# Side-chain changes in a nanobody against a PCRF domain-containing protein

We start with a nanobody modelled with all three CDR loops against a mostly helical surface of a PCRF domain-containing protein from Chloroflexota.

The target: MTREVTRLTEQKTRLQTQLAEFEQQYDLASDEFYTRFERGELGDATDFVEWSATYEMIQNLEERLAVLSGEKADEQ

The starting design: QVQLVESGGGLVQVGGSLRLSCVVSGSDFDYYAVGWYRQAPGKRREMVADIFATGKTKYAGSVKGRFTISRDNAKKTSYLQMNNVKPEDTGVYYCRLRSISSYWGQGTQVTVSS

In silico complex, binder last:
């Protein structure tokens, strides 16, 4: 548990750094980017696909970490 | 669990100054933008200022030159310095952590009086 939480947290930190780099490059917060990208408003440039994937990976890691810490019940 | 607590609101005279604080707990504060928003009764919540993880700032046109947003990552805190306040600055001020799941504080009232 502690070792797995540490591993997932390290993975999340790396992705969070990538997310912040995209935000700086495009002068746009990721929550706004993701909403507009999902609506098809921004097109499919390579950077935007990567930014979207980074966002979704962090979302997944946060959910997994919340389950492991007991903050959320595991849902099927 | 993520919590945001605003403080520093109150009554301030036109032309005066006020400093708001937003303390964030239970989060990865350092990696995300913090926004300050305000809302008068019956109106939409509107953006006032954003500060990105890198320290870059953005302001609504109505507050440029009068308000300054800042952050202190060691204290997990964002500040909104309000100078030369005007009656239209009256409202409830909220901070927002712009993480994957956006988190909001409960708000702090600012009332500008003559």
């Amino acid at each position: 548990m502690t070792r797995e939480v540490t591993r997932l947290t390290e993975q999340k930190t790396r992705l969070q750094t990538q997310l912040a780099e995209f935000e700086q490059q495009y002068d746009l917060a990721s929550d706004e980017f993701y909403t507009r990208f999902e609506r098809g408003e921004l097109g499919d440039a390579t950077d935007f696909v990567e930014w979207s994937a980074t966002y979704e990976m962090i979302q997944n890691l946060e959910e997994r970490l919340a389950v492991l810490s007991g903050e959320k019940a595991d849902e099927q | 669990q993520v919590q945001l607590v605003e403080s520093g609101g109150g009554l301030v005279q036109v032309g005066g100054s006020l400093r708001l604080s937003c303390v964030v707990s239970g989060s990865d504060f350092d990696y995300y933008a913090v926004g300050w928003y305000r809302q008068a009764p019956g109106k939409r919540r509107e953006m006032v200022a954003d500060i990105f993880a890198t320290g870059k700032t953005k302001y609504a046109g109505s507050v440029k030159g009068r308000f300054t947003i800042s952050r202190d990552n060691a204290k997990k805190t964002s500040y909104l310095q309000m100078n030369n306040v005007k009656p239209e600055d009256t409202g409830v001020y909220y901070c927002r952590l712009r993480s994957i799941s956006s988190y909001w504080g409960q708000g702090t009232q600012v009332t500008v009086s003559s």

Numbering is sequential along each chain, with no antibody scheme. CDR1 lies along the target helix bearing Lys12 and Gln16, and CDR2 meets the loop around target Asp27. CDR3 reaches both the target's acidic Asp31 and Glu32 and its helical stretch from Tyr55 to Glu62. Every structure and every shift in binding here comes from computation, not experiment. We compare each candidate with its parent, the best design so far.

## Asp28Tyr

In CDR1, Asp28 forms a salt bridge with target Lys12 and a hydrogen bond with Gln16. With tyrosine there, predicted affinity is far lower. No reliable pose emerges, perhaps because a bulky, neutral ring cannot replace the charge pair.

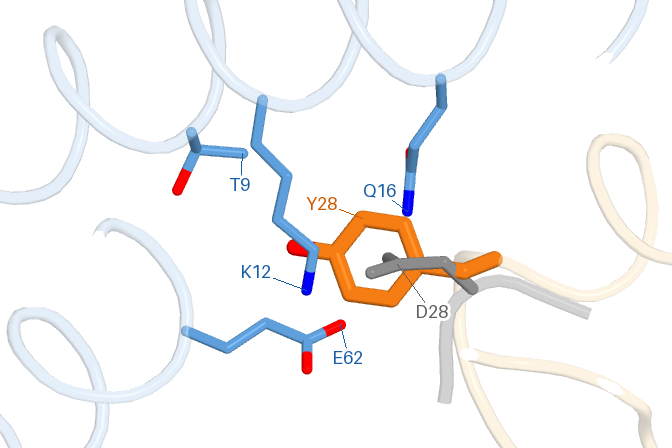
Asp28Tyr, with the old side chain in gray, the new one in orange, and target Thr9, Lys12, Gln16 and Glu62 in blue. The close-ups each come from a single predicted structure, whose polar contacts are dashed; the discussion ignores those that don't recur across predictions.

## Tyr31Leu/Arg96Tyr

The binder's Tyr31, in CDR1, rests on target Thr13 and Gln16, while Arg96 in CDR3 pairs with target Asp31. Changing them to leucine and tyrosine is predicted to impair binding severely. The binder's placement becomes uncertain, and the lost ring, the lost charge or both could be responsible.

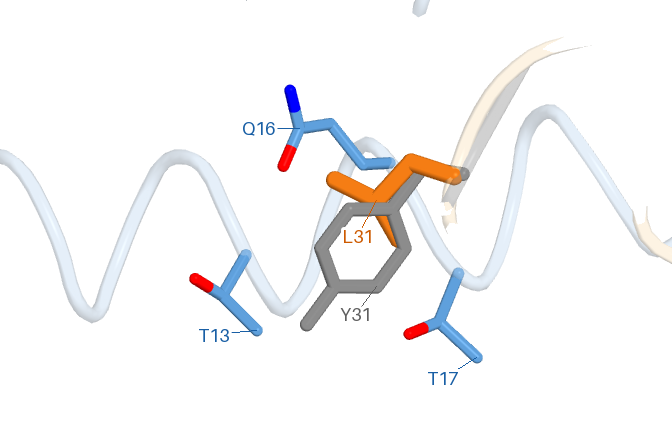
Tyr31Leu, laid onto the parent's pose, beside target Thr13, Gln16 and Thr17.

## Tyr32Phe/Ile100Ala

CDR1's Tyr32 hydrogen-bonds to target Gln16, and CDR3's Ile100 nestles among target Tyr55, Ile58, Gln59 and Glu62. Trimming them to phenylalanine and alanine is expected to reduce affinity sharply. We get no dependable complex. One change removes a hydroxyl and the other most of a hydrophobic side chain, and either might matter.

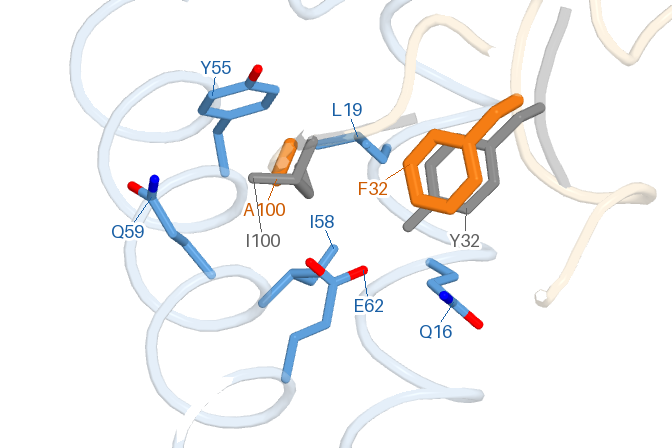
Tyr32Phe/Ile100Ala with target Gln16, Leu19, Tyr55, Ile58, Gln59 and Glu62.

## Phe52Tyr/Ile100Leu

Phe52 in CDR2 lies against target Glu23, Asp27, Leu28 and Ala29. This candidate gives it a hydroxyl and turns Ile100, on the target's Tyr55 helix, into leucine. Predicted affinity is lower. Tyr52 keeps only Glu23, while Leu100 loses Glu62 but holds its other contacts. Both side chains seem to fit less snugly, though we cannot separate their effects.

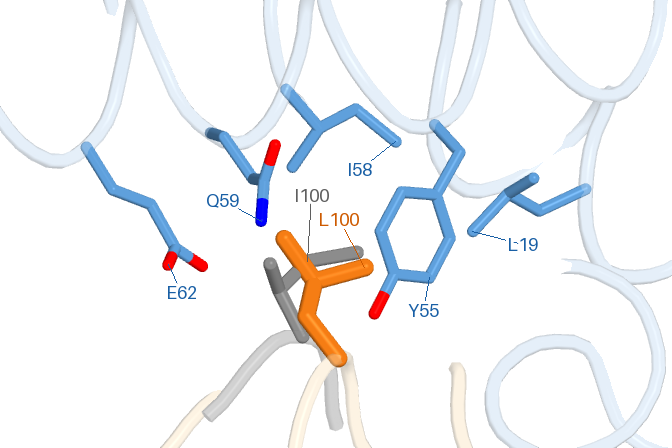
Ile100Leu among target Leu19, Tyr55, Ile58, Gln59 and Glu62.

## Tyr32Val/Ser99Lys

Here valine replaces Tyr32, a partner of target Gln16, and lysine replaces CDR3's Ser99, which only grazes target Asp31. The pair is predicted to impair binding greatly, and the pose is unresolved. Lysine near an aspartate sounds attractive, but any benefit may be outweighed by losing tyrosine's reach and hydrogen bond.

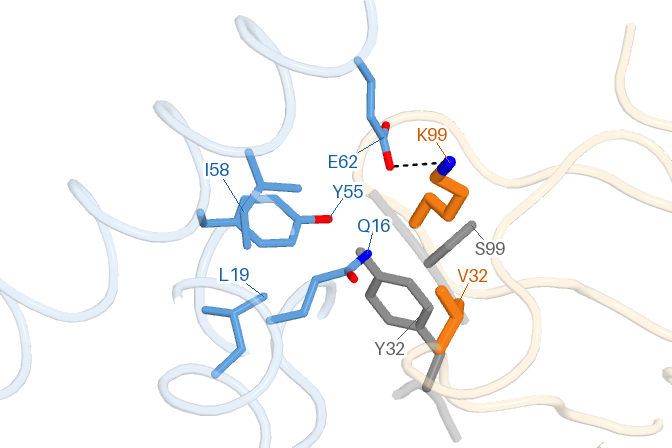
Tyr32Val/Ser99Lys with target Gln16, Leu19, Tyr55, Ile58 and Glu62.

## Asp28Leu/Lys56Arg

Asp28, paired with target Lys12, becomes leucine, and CDR2's Lys56, in faint contact with target Asp27, becomes arginine. The result is a much lower predicted affinity, without a trustworthy pose. Since position 56 stays positive, suspicion falls on the missing acid, as with Asp28Tyr, although arginine may contribute.

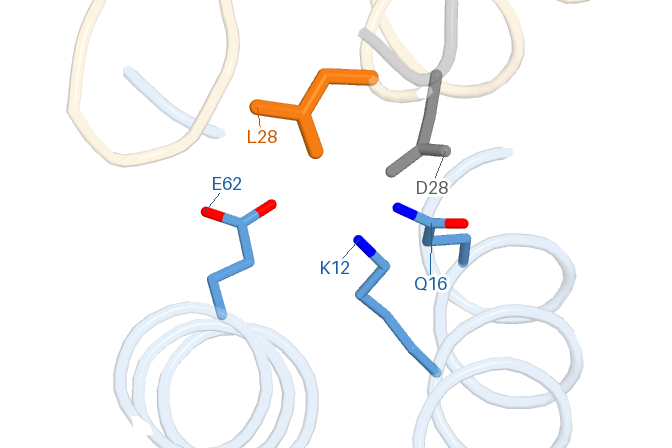
Asp28Leu near target Lys12, Gln16 and Glu62.

## Tyr31Val/Tyr32Leu

Both CDR1 tyrosines lean on target Gln16, and Tyr31 also meets Thr13. What if they become valine and leucine? This is expected to reduce affinity substantially. The binder finds no convincing placement, plausibly because smaller, branched side chains cannot cover the helix as the rings do.

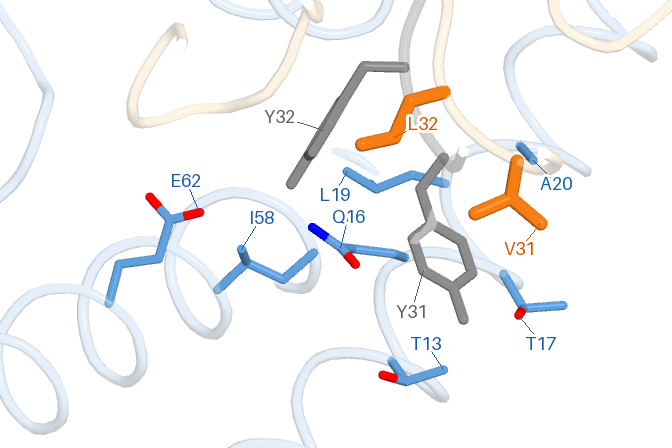
Tyr31Val/Tyr32Leu with target residues including Thr13, Gln16, Thr17, Leu19 and Ala20.

## Tyr31Leu

Now leucine alone replaces the binder's Tyr31, over target Thr13 and Gln16. Predicted affinity is far lower, and the pose is again uncertain. So this change is damaging even without Arg96Tyr. Hydrophobicity appears insufficient here, and a flat ring may be what suits the surface.

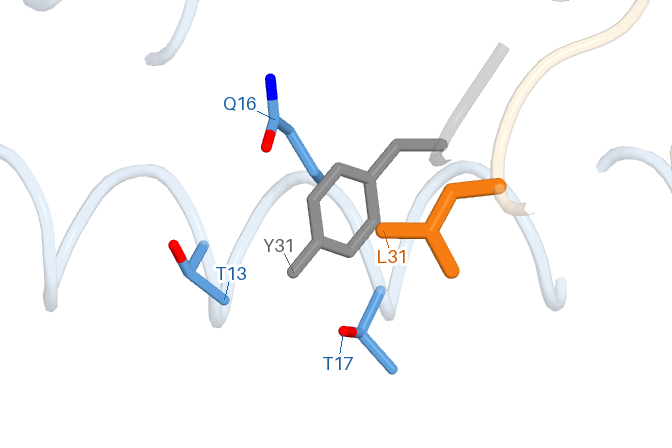
Tyr31Leu beside target Thr13, Gln16 and Thr17.

## Tyr32Arg/Ser99Val

Arginine takes over from Tyr32 at target Gln16, and valine from Ser99 at the edge of target Asp31. Together they are predicted to impair binding strongly. There are no reliable contacts to inspect. Arginine can form hydrogen bonds, but its flexible chain may be a poor substitute for a ring, and valine could carry its own cost.

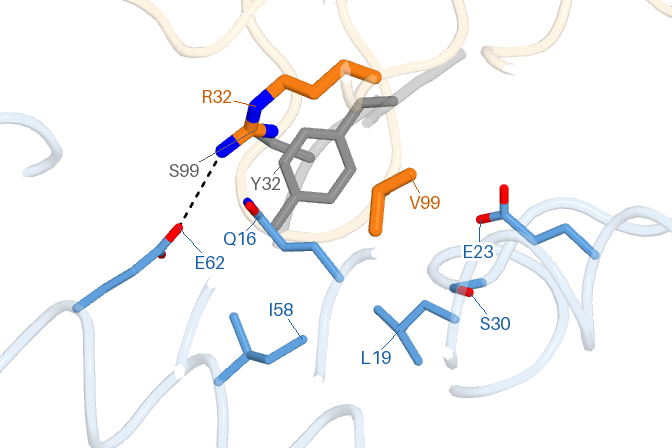
Tyr32Arg/Ser99Val with target residues including Gln16, Leu19, Glu23 and Ser30.

## Asp28Glu/Tyr31Phe

Asp28, the partner of target Lys12 and Gln16, grows by one carbon, while Tyr31, on target Thr13 and Gln16, sheds its hydroxyl. Predicted affinity is higher, and this candidate becomes the parent.

Glu28 keeps the salt bridge and hydrogen bond, and Phe31 extends its packing to target Thr17. The binder's Tyr32 now also touches target Leu19. There are apparent costs: Glu28 sits near the like-charged target Glu62, and Ile100 loses a backbone hydrogen bond to target Tyr55. Preserving acid and ring while broadening the packing probably outweighs these, but neither change can take the credit alone.

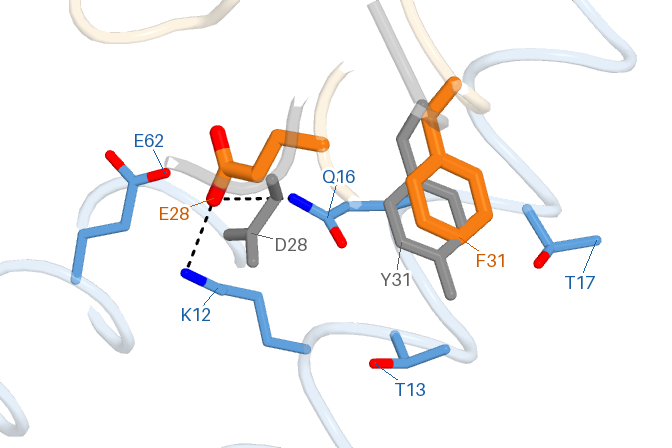
Asp28Glu/Tyr31Phe with target Lys12, Thr13, Gln16, Thr17 and Glu62.

## Ser101Leu

Ser101 in CDR3 just brushes target Glu62. Leucine in its place is expected to reduce affinity greatly. It makes the same marginal contact, so the contacts do not explain this result.

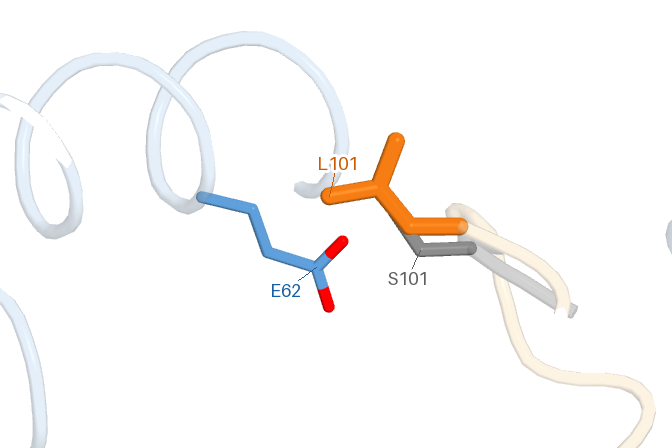
Ser101Leu next to target Glu62.

## Thr54Ser

In CDR2, Thr54 sits against target Gln24. Serine, which keeps the hydroxyl and drops the methyl group, is predicted to improve binding, and we carry it into the parent. Ser54 still rests on Gln24. The smaller residue may settle more easily, though the contacts reveal no cause.

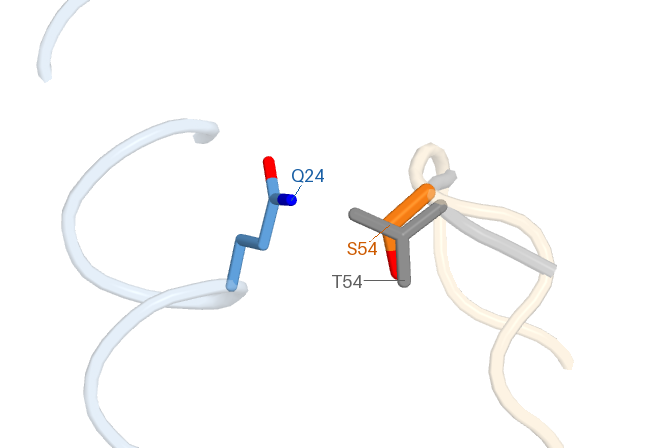
Thr54Ser next to target Gln24.

## Arg98Lys

CDR3's Arg98 lies across target Ala29 and Asp31, forming salt bridges with Asp31 and Glu32. With lysine, predicted affinity is much lower, and no clear pose remains. Positive charge alone seems inadequate. Arginine's broad guanidinium group can probably engage the neighbouring acids in a way lysine's amine cannot.

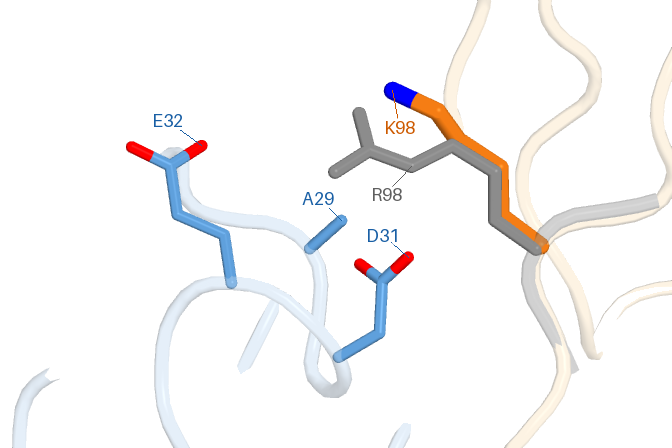
Arg98Lys, laid onto the parent's pose, with target Ala29, Asp31 and Glu32.

## Lys56Ile/Ile100Lys

In the current parent, Lys56 makes a salt bridge with target Asp27, and Ile100 still sits against target Tyr55 and Ile58. Swapping the two residue types is predicted to impair binding heavily. The complex is too uncertain to read, but the swap likely both removes a charge pair and pushes a charge into a partly hydrophobic site.

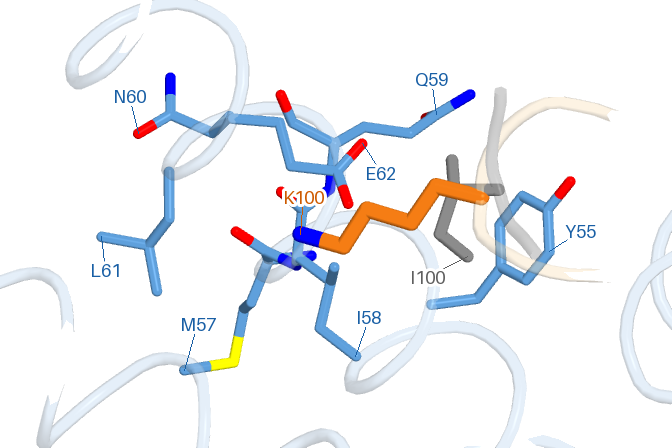
Ile100Lys, laid onto the parent's pose, with target residues including Tyr55, Ile58, Gln59 and Glu62.

## Arg98Gly/Ile100Pro

Glycine replaces Arg98 at target Asp31 and Glu32, and proline replaces Ile100 on the target's Tyr55 helix. These changes are expected to reduce affinity by a wide margin, leaving no credible pose. Glycine cannot make the salt bridges, and either residue could also reshape CDR3.

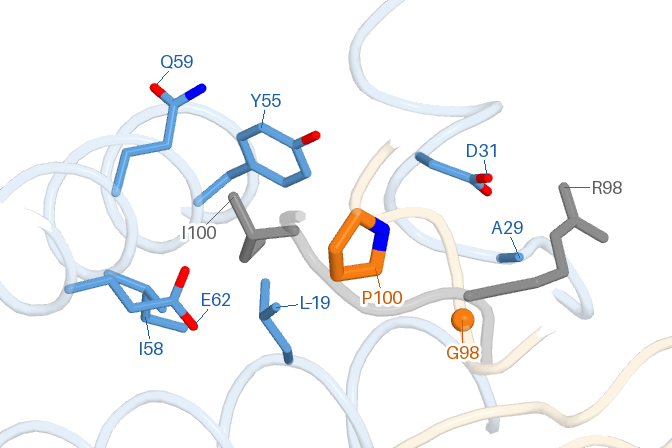
Arg98Gly/Ile100Pro, laid onto the parent's pose, with target residues including Ala29, Asp31, Tyr55 and Ile58.

## Phe52Ile/Arg98Phe

Phe52, on the target loop from Asp27 to Ala29, becomes isoleucine, and Arg98, at the adjoining acids, becomes phenylalanine. Predicted affinity is far lower, and the binder cannot be placed with confidence. A neutral ring presumably offers those acids little, while isoleucine may cover less of the loop.

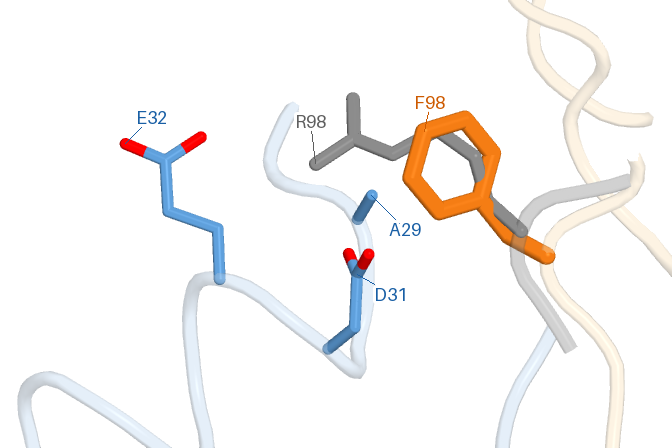
Arg98Phe, laid onto the parent's pose, with target Ala29, Asp31 and Glu32.

## Asp28Glu/Tyr31Phe/Thr54Ser

The best design overall carries these three changes. Its predicted affinity is far higher than the starting design's, and its interface is modelled with confidence.

Its sequence: QVQLVESGGGLVQVGGSLRLSCVVSGSEFDFYAVGWYRQAPGKRREMVADIFASGKTKYAGSVKGRFTISRDNAKKTSYLQMNNVKPEDTGVYYCRLRSISSYWGQGTQVTVSS

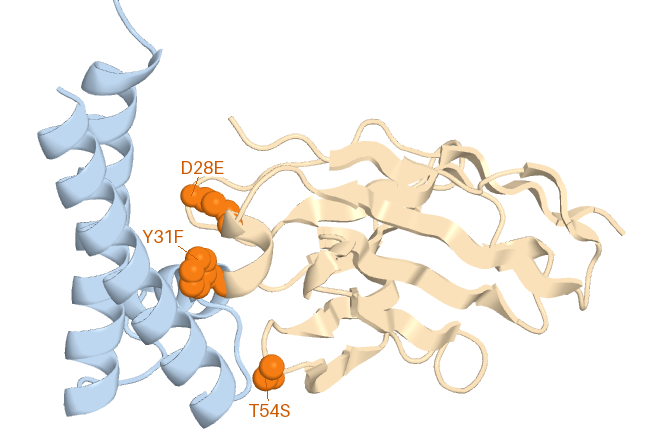
The whole final complex, with the target in pale blue, the binder in pale orange and Asp28Glu/Tyr31Phe/Thr54Ser as orange spheres.

So what does this target want? In CDR1, the predictions favor an acid at 28 facing target Lys12 and an aromatic ring at 31, with glutamate and phenylalanine the best pairing tried. They also favor keeping Tyr32 on target Gln16, although it is never changed alone.

In CDR2, the favored design has Phe52 on the target loop, a small serine at 54, and Lys56 and Lys58 at target Asp27. In CDR3, it has Arg96 and Arg98 at the acidic patch and the hydrophobic Ile100 against target Tyr55 and Ile58. Among these, only positions 54 and 98 are tested singly, and 58 is never varied.

The predictions argue against removing charge pairs, trading interface rings for aliphatic side chains, and putting leucine at 101. They favor small adjustments that preserve each contact's chemistry, and at position 98 that appears to mean arginine itself, since even lysine falls well short.